How does a small protein grip a helical surface where a few nonpolar side chains lie among many lysines and arginines? That is the problem posed by the target, large ribosomal subunit protein uL29 from Candidatus Jorgensenbacteria.

Its sequence is: MKKKDLHAYREKPIPEIEKEIRESRARLEVLTFDLAGGKVKNIREVRAVKKTIAQLLTLRQARGGGGEQH

The starting design, an 86-residue minibinder, is: PKSFEELGDEFWDIMDDLWDYLDDAEEKGEKPDEEKVISELEMGIDLNPELEEKMGKTEDGIYTFELISSDLEDVKEEIKKVLENQ

Modelled complex:
């Protein structure tokens, strides 16, 4: 996703980040299945989804370690 | 020292630039500059050891590194195809 959009996710509640991760993983699964069946129309979408999942997972992990109140 | 998040951001910036360059060259029907392609690929590869070290043992870190590695392998295959069509 764009850096501006990713930066906005840093401040979102964890459940919203988890929802986006879930939706993106489901989308990647569909795209990966279609690629194996020869139905993928845009390899760039596969890349964009992979990047989005990785960015959000990293962000969730960072907030889990650095998001504690104290 | 850079965090796993900072290293990941650097990796994706490098890969975005590399993939965009390859796509732009293909769209224009131009051959990409081999030196530039290899240099940017190596920048991405050079981040992998530290990314692997810092991914930790969590499912999130491991899956993130798998996605990073997968994108790197995809671009290597694309570069191979593009350069072999010389």
């Amino acid at each position: 996703m764009k850096k501006k959009d990713l930066h906005a996710y840093r401040e979102k509640p964890i459940p919203e980040i988890e929802k986006e991760i879930r939706e993106s993983r489901a989308r990647l699964e569909v795209l990966t299945f279609d690629l194996a069946g020869g139905k993928v129309k845009n390899i760039r979408e596969v890349r964009a989804v992979k990047k989005t999942i990785a960015q959000l997972l990293t962000l969730r992990q960072a907030r889990g370690g650095g998001g504690e109140q104290h | 020292p850079k965090s796993f998040e900072e290293l990941g951001d650097e990796f994706w910036d490098i890969m975005d630039d590399l993939w965009d360059y390859l796509d732009d060259a293909e769209e224009k029907g131009e051959k990409p500059d081999e030196e530039k392609v290899i240099s940017e690929l190596e920048m991405g590869i050079d981040l992998n050891p530290e990314l692997e070290e810092k991914m930790g043992k969590t499912e999130d870190g491991i899956y993130t590194f798998e996605l990073i590695s997968s994108d790197l392998e995809d671009v290597k295959e694309e570069i191979k195809k593009v350069l072999e069509n010389q």

All structures and binding outcomes here are computed, not measured in a laboratory. Each design is made from the current lead, the best so far, and compared with it. Changes are always in the binder.

Would changing D to N at position 9 and D to L at position 16 disrupt binding? In the binder's first helix, D9 has no stable partner, while D16 forms salt bridges with the target's R47 and K51.

Yes, predicted binding is badly disrupted, and the starting design remains the current lead. No reliable pose emerges. Leucine cannot pair with those positive charges, a likely cost, though the two changes are not separated.

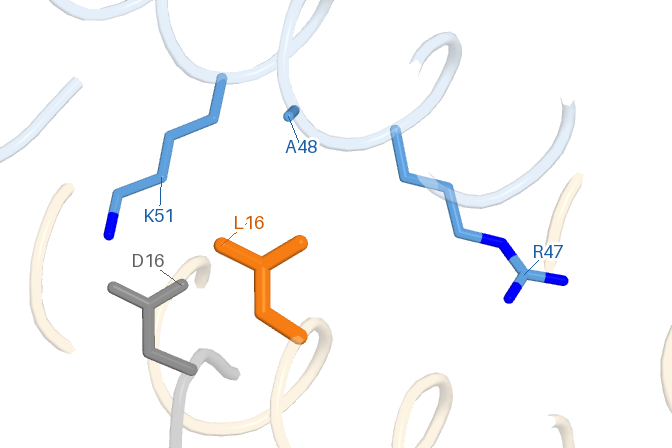
D to L at position 16, with the old side chain gray, the new one orange, and target residues R47, A48 and K51 blue. Only one of the repeated predictions is pictured each time, with dashes for its possible hydrogen bonds; the discussion ignores those that don't recur across predictions.

Assume T to Y at position 58 and Y to D at position 63. The binder's T58, in a loop, grazes target Q61, and Y63, in the third helix, rests against target R25, I53 and L57. Is binding predicted to drop?

No, it is predicted to stay level, and neither change is kept. Y58 lies against target Q61 and D63 forms a salt bridge with target R25, perhaps offsetting the lost aromatic packing.

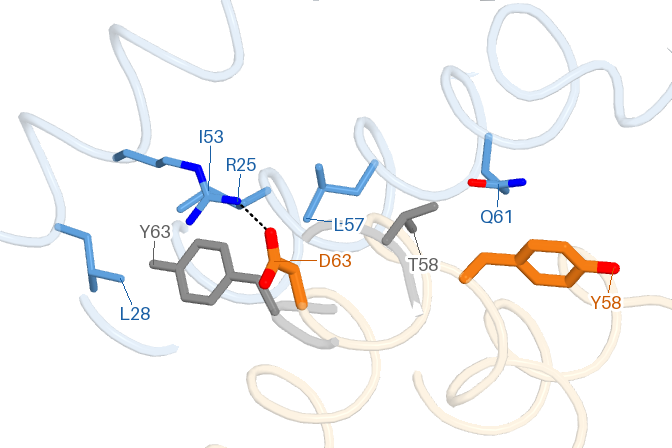
The changes at positions 58 and 63, near target R25, I53, L57 and Q61.

Does a design with D to F at position 13 and D to E at position 16 bind more tightly than the current lead? D13 makes no lasting contact, and D16 pairs with target R47 and K51.

No, it is predicted to bind far less tightly, with no dependable pose. Glutamate preserves the charge, so its extra length may fit poorly, or phenylalanine may be unwelcome near this charged surface.

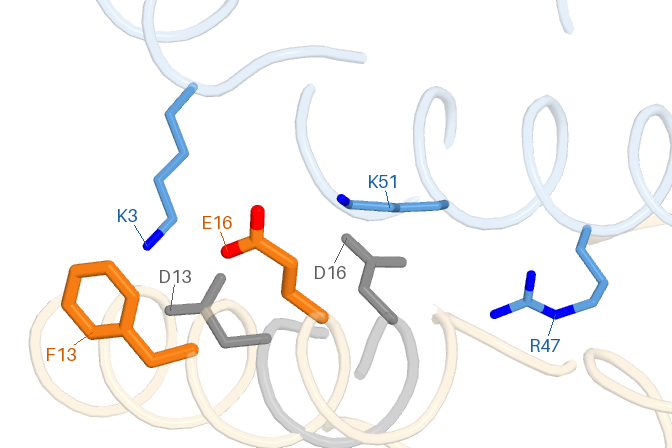
The changes at positions 13 and 16, overlaid on the earlier pose beside target K3, R47 and K51.

Would L to F at position 67 and S to K at position 70 disrupt binding? L67 sits against target K50, I53 and A54, and S70 hydrogen bonds to that same lysine.

Yes, modelled binding weakens, and the binder cannot be placed with confidence. Repulsion between the new lysine and target K50 is plausible, but this pair cannot assign the blame.

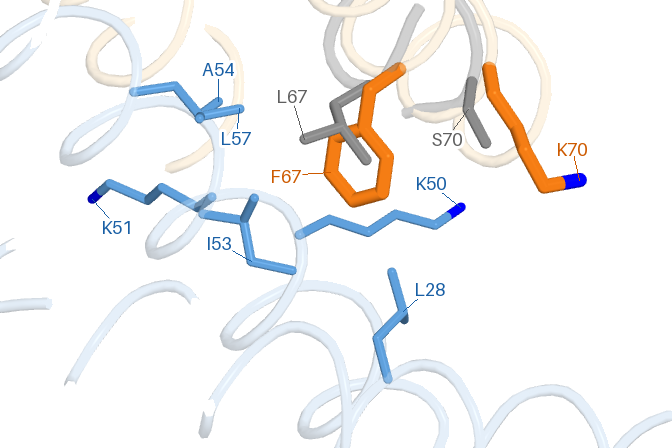
The changes at positions 67 and 70, overlaid on the earlier pose beside target K50, I53 and A54.

Assume M to K at position 55 and D to E at position 74. M55 brushes target Q61, and D74 pairs with target K50. Is binding predicted to drop?

No, it is predicted to hold steady, and the current lead stands. Both new residues repeat the old contacts, suggesting that position 74 accommodates either acid.

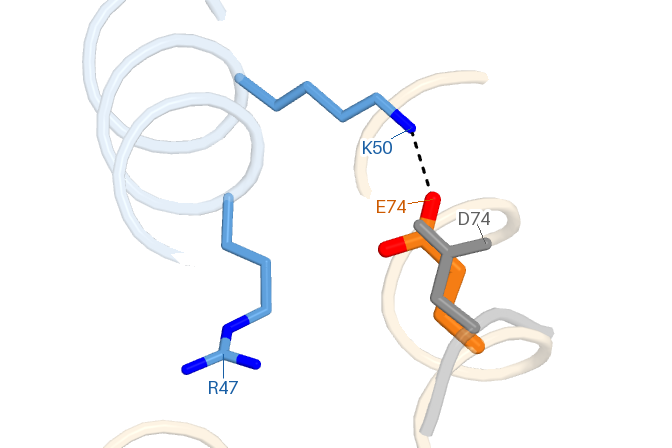
D to E at position 74, with target R47 and K50.

Do D to Y at position 20 and Y to F at position 63 tighten binding? D20 forms a salt bridge with target R44, while Y63 covers target R25, I53 and L57.

No, predicted binding loosens. The pose shifts, Y20 finds no stable partner, and F63 only skims target R25 and L57. Losing the acid, the tyrosine hydroxyl or both may unsettle the fit.

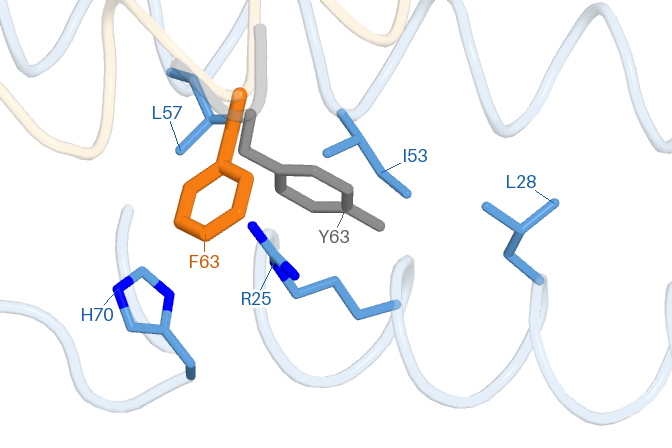
Y to F at position 63, with target R25, I53 and L57.

Would D to E at position 9 and Y to E at position 63 disrupt binding? D9 has no regular contact, whereas Y63 touches target R25, I53 and L57.

No, they enhance predicted binding, and this design becomes the current lead. E9 reaches target L6 and Q55, hydrogen bonding to the latter. E63 forms a salt bridge with target R25 while still touching L57. Glutamate's length probably lets it combine polar contact with packing, though either change could supply the gain.

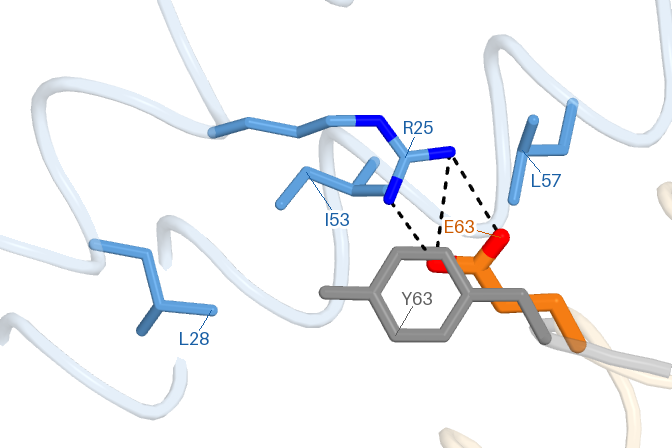
Y to E at position 63, with target R25, I53 and L57.

Assume F to E at position 4 and D to R at position 16. F4 leans on the target's T58, and D16 bridges the target's R47 and K51. Is binding predicted to drop?

Yes, a drop is predicted. E4 hydrogen bonds to target Q61, but R16 puts positive charge near target K51, and binder D71 loses its salt bridge to target R47. The charge reversal at 16 is the likelier cause.

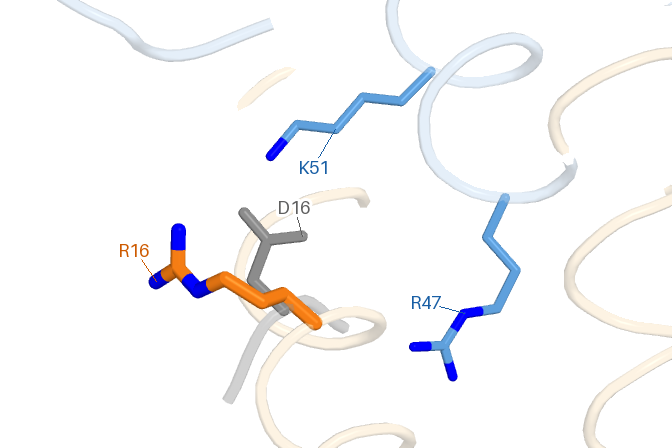
D to R at position 16, with target R47 and K51.

Does a design with E to G at position 9 and D to N at position 71 bind more tightly? E9 engages target L6 and Q55, and D71 pairs with target R47.

No, it is expected to bind less tightly. G9 makes no lasting contact, N71 merely grazes target R47, and binder D16 also loses its bridge to that arginine. Removing two acids probably weakens attraction to this basic surface.

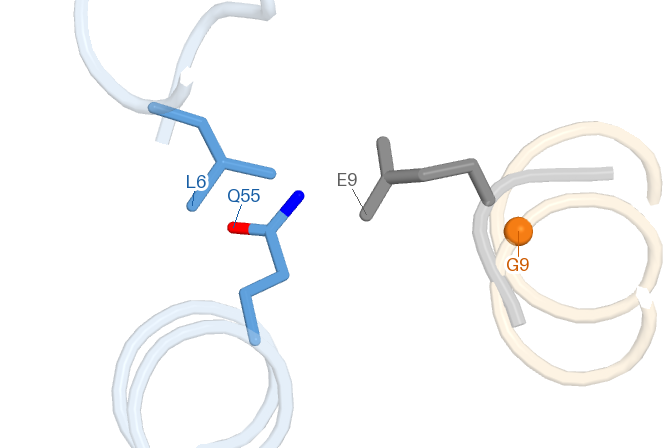
E to G at position 9, with target L6 and Q55.

Would E to D at position 5 and E to H at position 63 disrupt binding? E5 pairs with the target's R10 and touches its T58; E63 does likewise with its R25 and L57.

Yes, computed binding suffers. D5 retains both contacts, while H63 offers only a hydrogen bond to target R25. Lost packing at 63 or shorter reach at 5 may contribute.

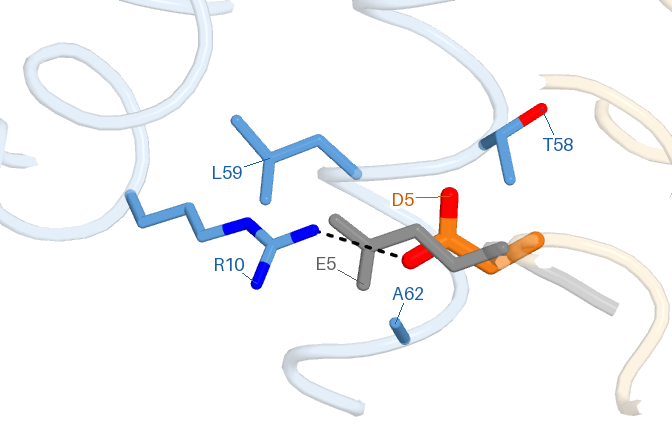
E to D at position 5, with target R10 and T58.

Assume P to S at position 1 and L to F at position 67. P1 has no stable contact, and L67 meets target K50, I53 and A54. Is binding predicted to drop?

No, it is predicted to rise, and both changes enter the current lead. S1 stays free, while F67 keeps leucine's contacts and adds target L57. Binder E9 also gains a salt bridge to target K3. The ring may cover the nonpolar patch better, which casts suspicion on the lysine that accompanied it earlier.

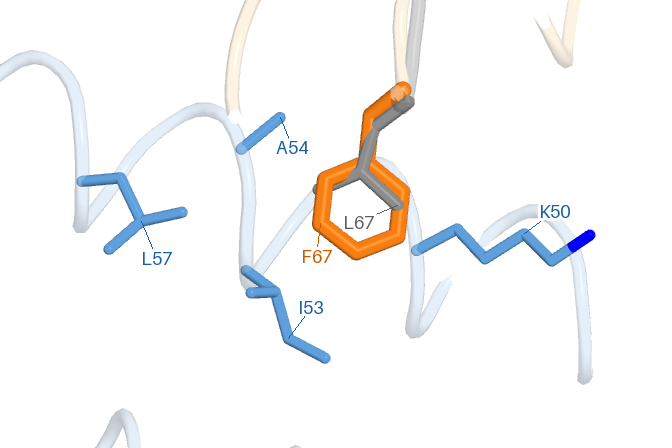
L to F at position 67, with target K50, I53, A54 and L57.

Do T to V at position 58 and F to L at position 67 tighten binding? The binder's T58 now hydrogen bonds to target Q61, and F67 spans target K50, I53, A54 and L57.

No, predicted binding is far weaker. V58 touches target Q61 without a hydroxyl to bond with it, L67 misses target L57, and binder E5 loses its bridge to target R10. These losses may compound one another.

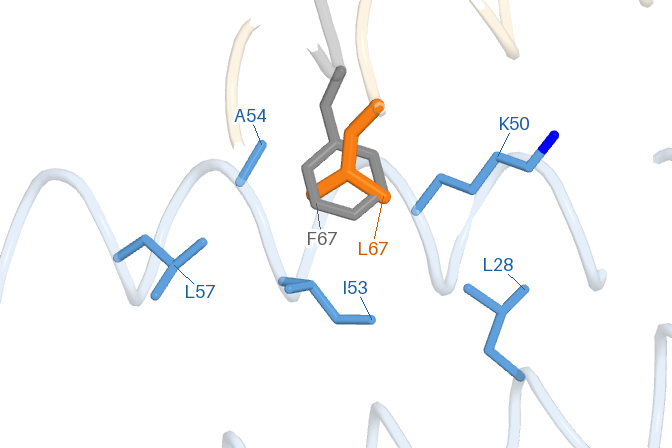
F to L at position 67, with target K50, I53, A54 and L57.

Would E to D at position 9 and G to S at position 56 disrupt binding? E9 contacts target K3, L6 and Q55, while G56, in a loop, has no regular partner.

Yes, modelled binding declines. D9 gives up those contacts and only brushes target R10, and S56 remains unengaged. Since charge is unchanged, reach seems to matter at 9, although replacing a loop glycine could also cost something.

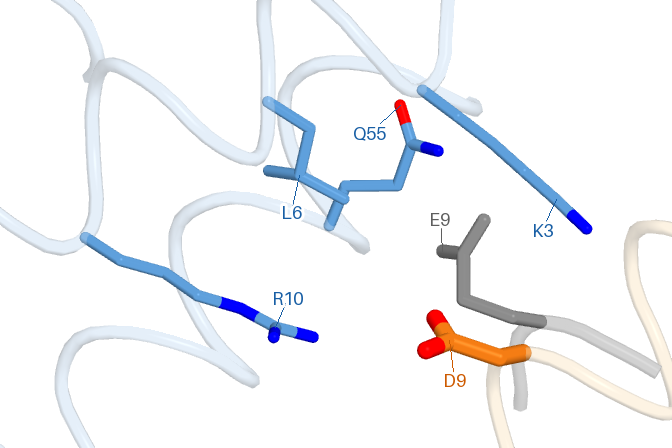
E to D at position 9, with target K3, L6, R10 and Q55.

Assume G to N at position 8 and V to A at position 37, in the first and second helices. Neither old residue consistently touches the target. Is binding predicted to drop?

Yes, it is predicted to fall. N8 meets the target's T58, but neighboring binder residue E9 loses target K3 and L6. Added bulk may displace the first helix, or the smaller alanine may loosen the binder's own packing.

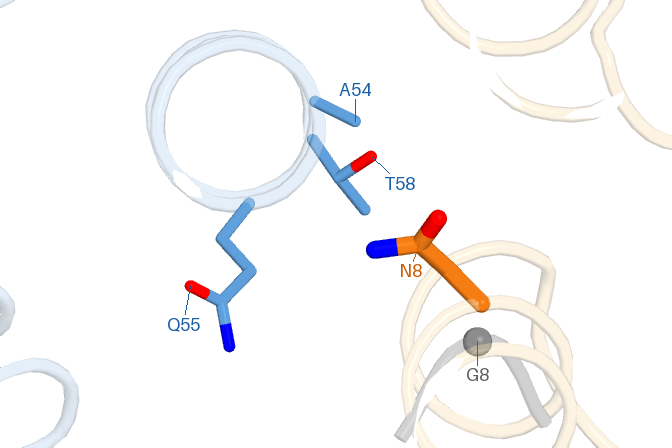
G to N at position 8, with target A54, Q55 and T58.

Does a design with E to V at position 30 and T to A at position 64 bind more tightly? E30 lies in a loop without a target partner; T64 touches target A54 and hydrogen bonds to its backbone.

Yes, it is predicted to bind more tightly and becomes the current lead. V30 stays unengaged, and A64 touches target A54 without the hydrogen bond. The contacts do not explain the gain, though alanine's small size and preference for helices might.

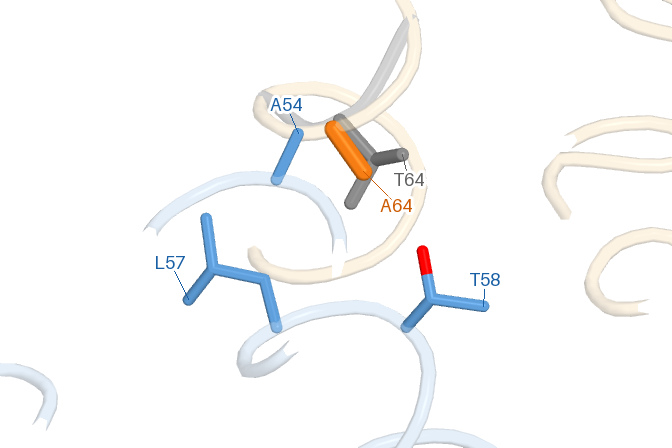
T to A at position 64, with target A54, L57 and T58.

With A64 in place, would T to V at position 58 and F to L at position 67 disrupt binding? Binder T58 still bonds to target Q61, and F67 covers target K50, I53, A54 and L57.

Yes, predicted binding again falls sharply. Valine keeps only packing against target Q61, and leucine gives up target L57. Binder E5 keeps its salt bridge this time, so that loss is apparently not needed for the drop.

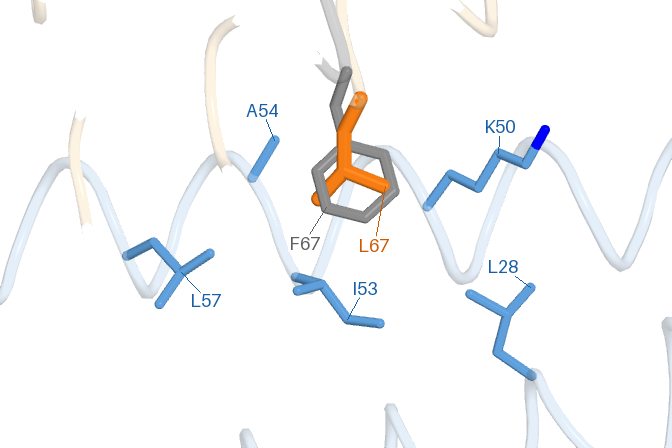
F to L at position 67, beside target L28, K50, I53, A54 and L57.

Assume F to L at position 67 comes instead with E to S at position 73. F67 covers the same patch, and E73 has no stable contact. Is binding predicted to drop?

No, it is predicted to stay level, and the current lead is retained. L67 again misses target L57, and S73 finds no partner. Leucine is tolerable here, so the earlier sharp drops probably involve valine at 58, alone or together with leucine.

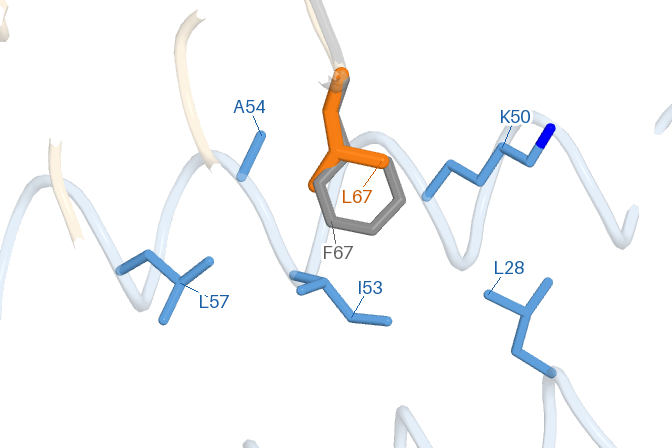
F to L at position 67, near target K50, I53, A54 and L57.

Do T to Q at position 58 and E to Q at position 63 tighten binding? Binder T58 bonds to target Q61, while E63 pairs with target R25 and touches L57.

No, predicted binding is about as tight, and neither change is kept. Q58 skims target Q61 and G66, Q63 hydrogen bonds to target R25, and binder F67 gains target L28. Neither the threonine's hydrogen bond nor the charge at 63 appears indispensable.

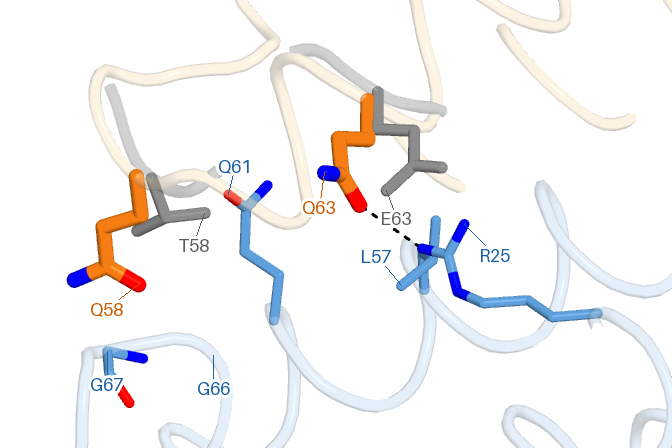
The glutamine changes at positions 58 and 63, with target R25, L57, Q61 and G66.

Would W to D at position 19 and T to Q at position 58 disrupt binding? W19 lies against target R47, and binder T58 bonds to target Q61.

No, computed binding looks undisturbed, and the current lead stays. D19 forms salt bridges with target R44 and R47, while Q58 grazes target Q61 and G66. Binder D16 loses its bridge to R47, so the added acid may simply redistribute the pairing.

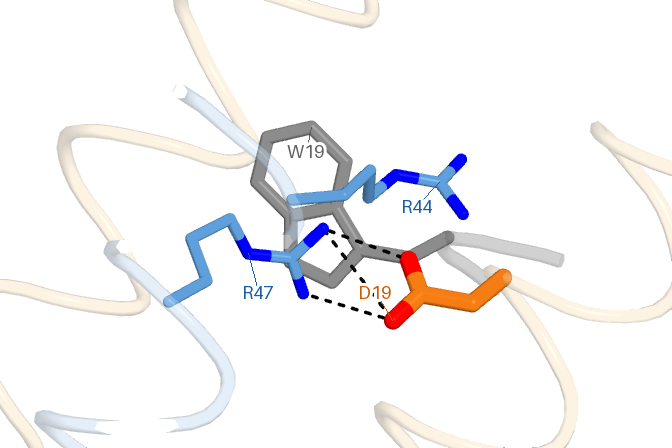
W to D at position 19, with target R44 and R47.

The best design overall carries P to S at position 1, D to E at 9, E to V at 30, Y to E at 63, T to A at 64 and L to F at 67. It is predicted to bind far better than the start, with a confidently modelled interface.

Its sequence is: SKSFEELGEEFWDIMDDLWDYLDDAEEKGVKPDEEKVISELEMGIDLNPELEEKMGKTEDGIEAFEFISSDLEDVKEEIKKVLENQ

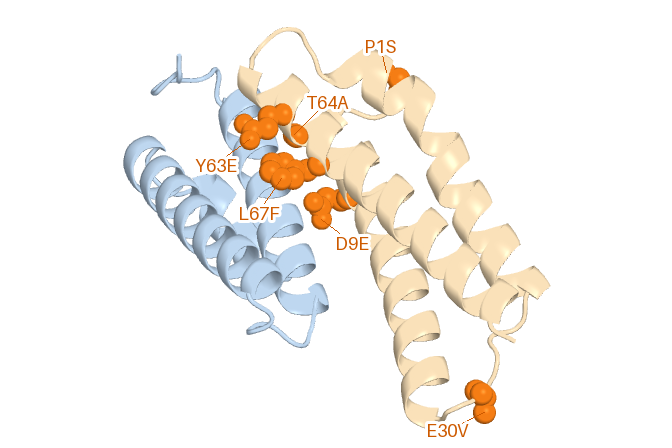
The final complex, with the target pale blue, the binder pale orange and side chains that differ from the start as orange spheres.

What, then, does this target want? The predictions favor two binder helices that set acids around a nonpolar center. On the first, E5 meets target R10, E9 and D13 meet target K3, D16 meets target R47 and K51, and D23 meets target R44. On the third, D60, E63 and D71 meet target R60, R25 and R47, respectively. Length seems to count alongside charge: glutamate is favored at 9 and aspartate at 16, while 63 also accepts glutamine.

For packing, the favored design places W12 against target K51 and A54, a small alanine at 64, and phenylalanine at 67 over target I53, A54 and L57, although leucine can serve. Because changes come in pairs, these individual preferences remain inferences. The predictions argue against replacing D16, shortening E9, removing the acid at 71, adding bulk at 8, putting positive charge beside the target's lysines, and combining valine at 58 with leucine at 67.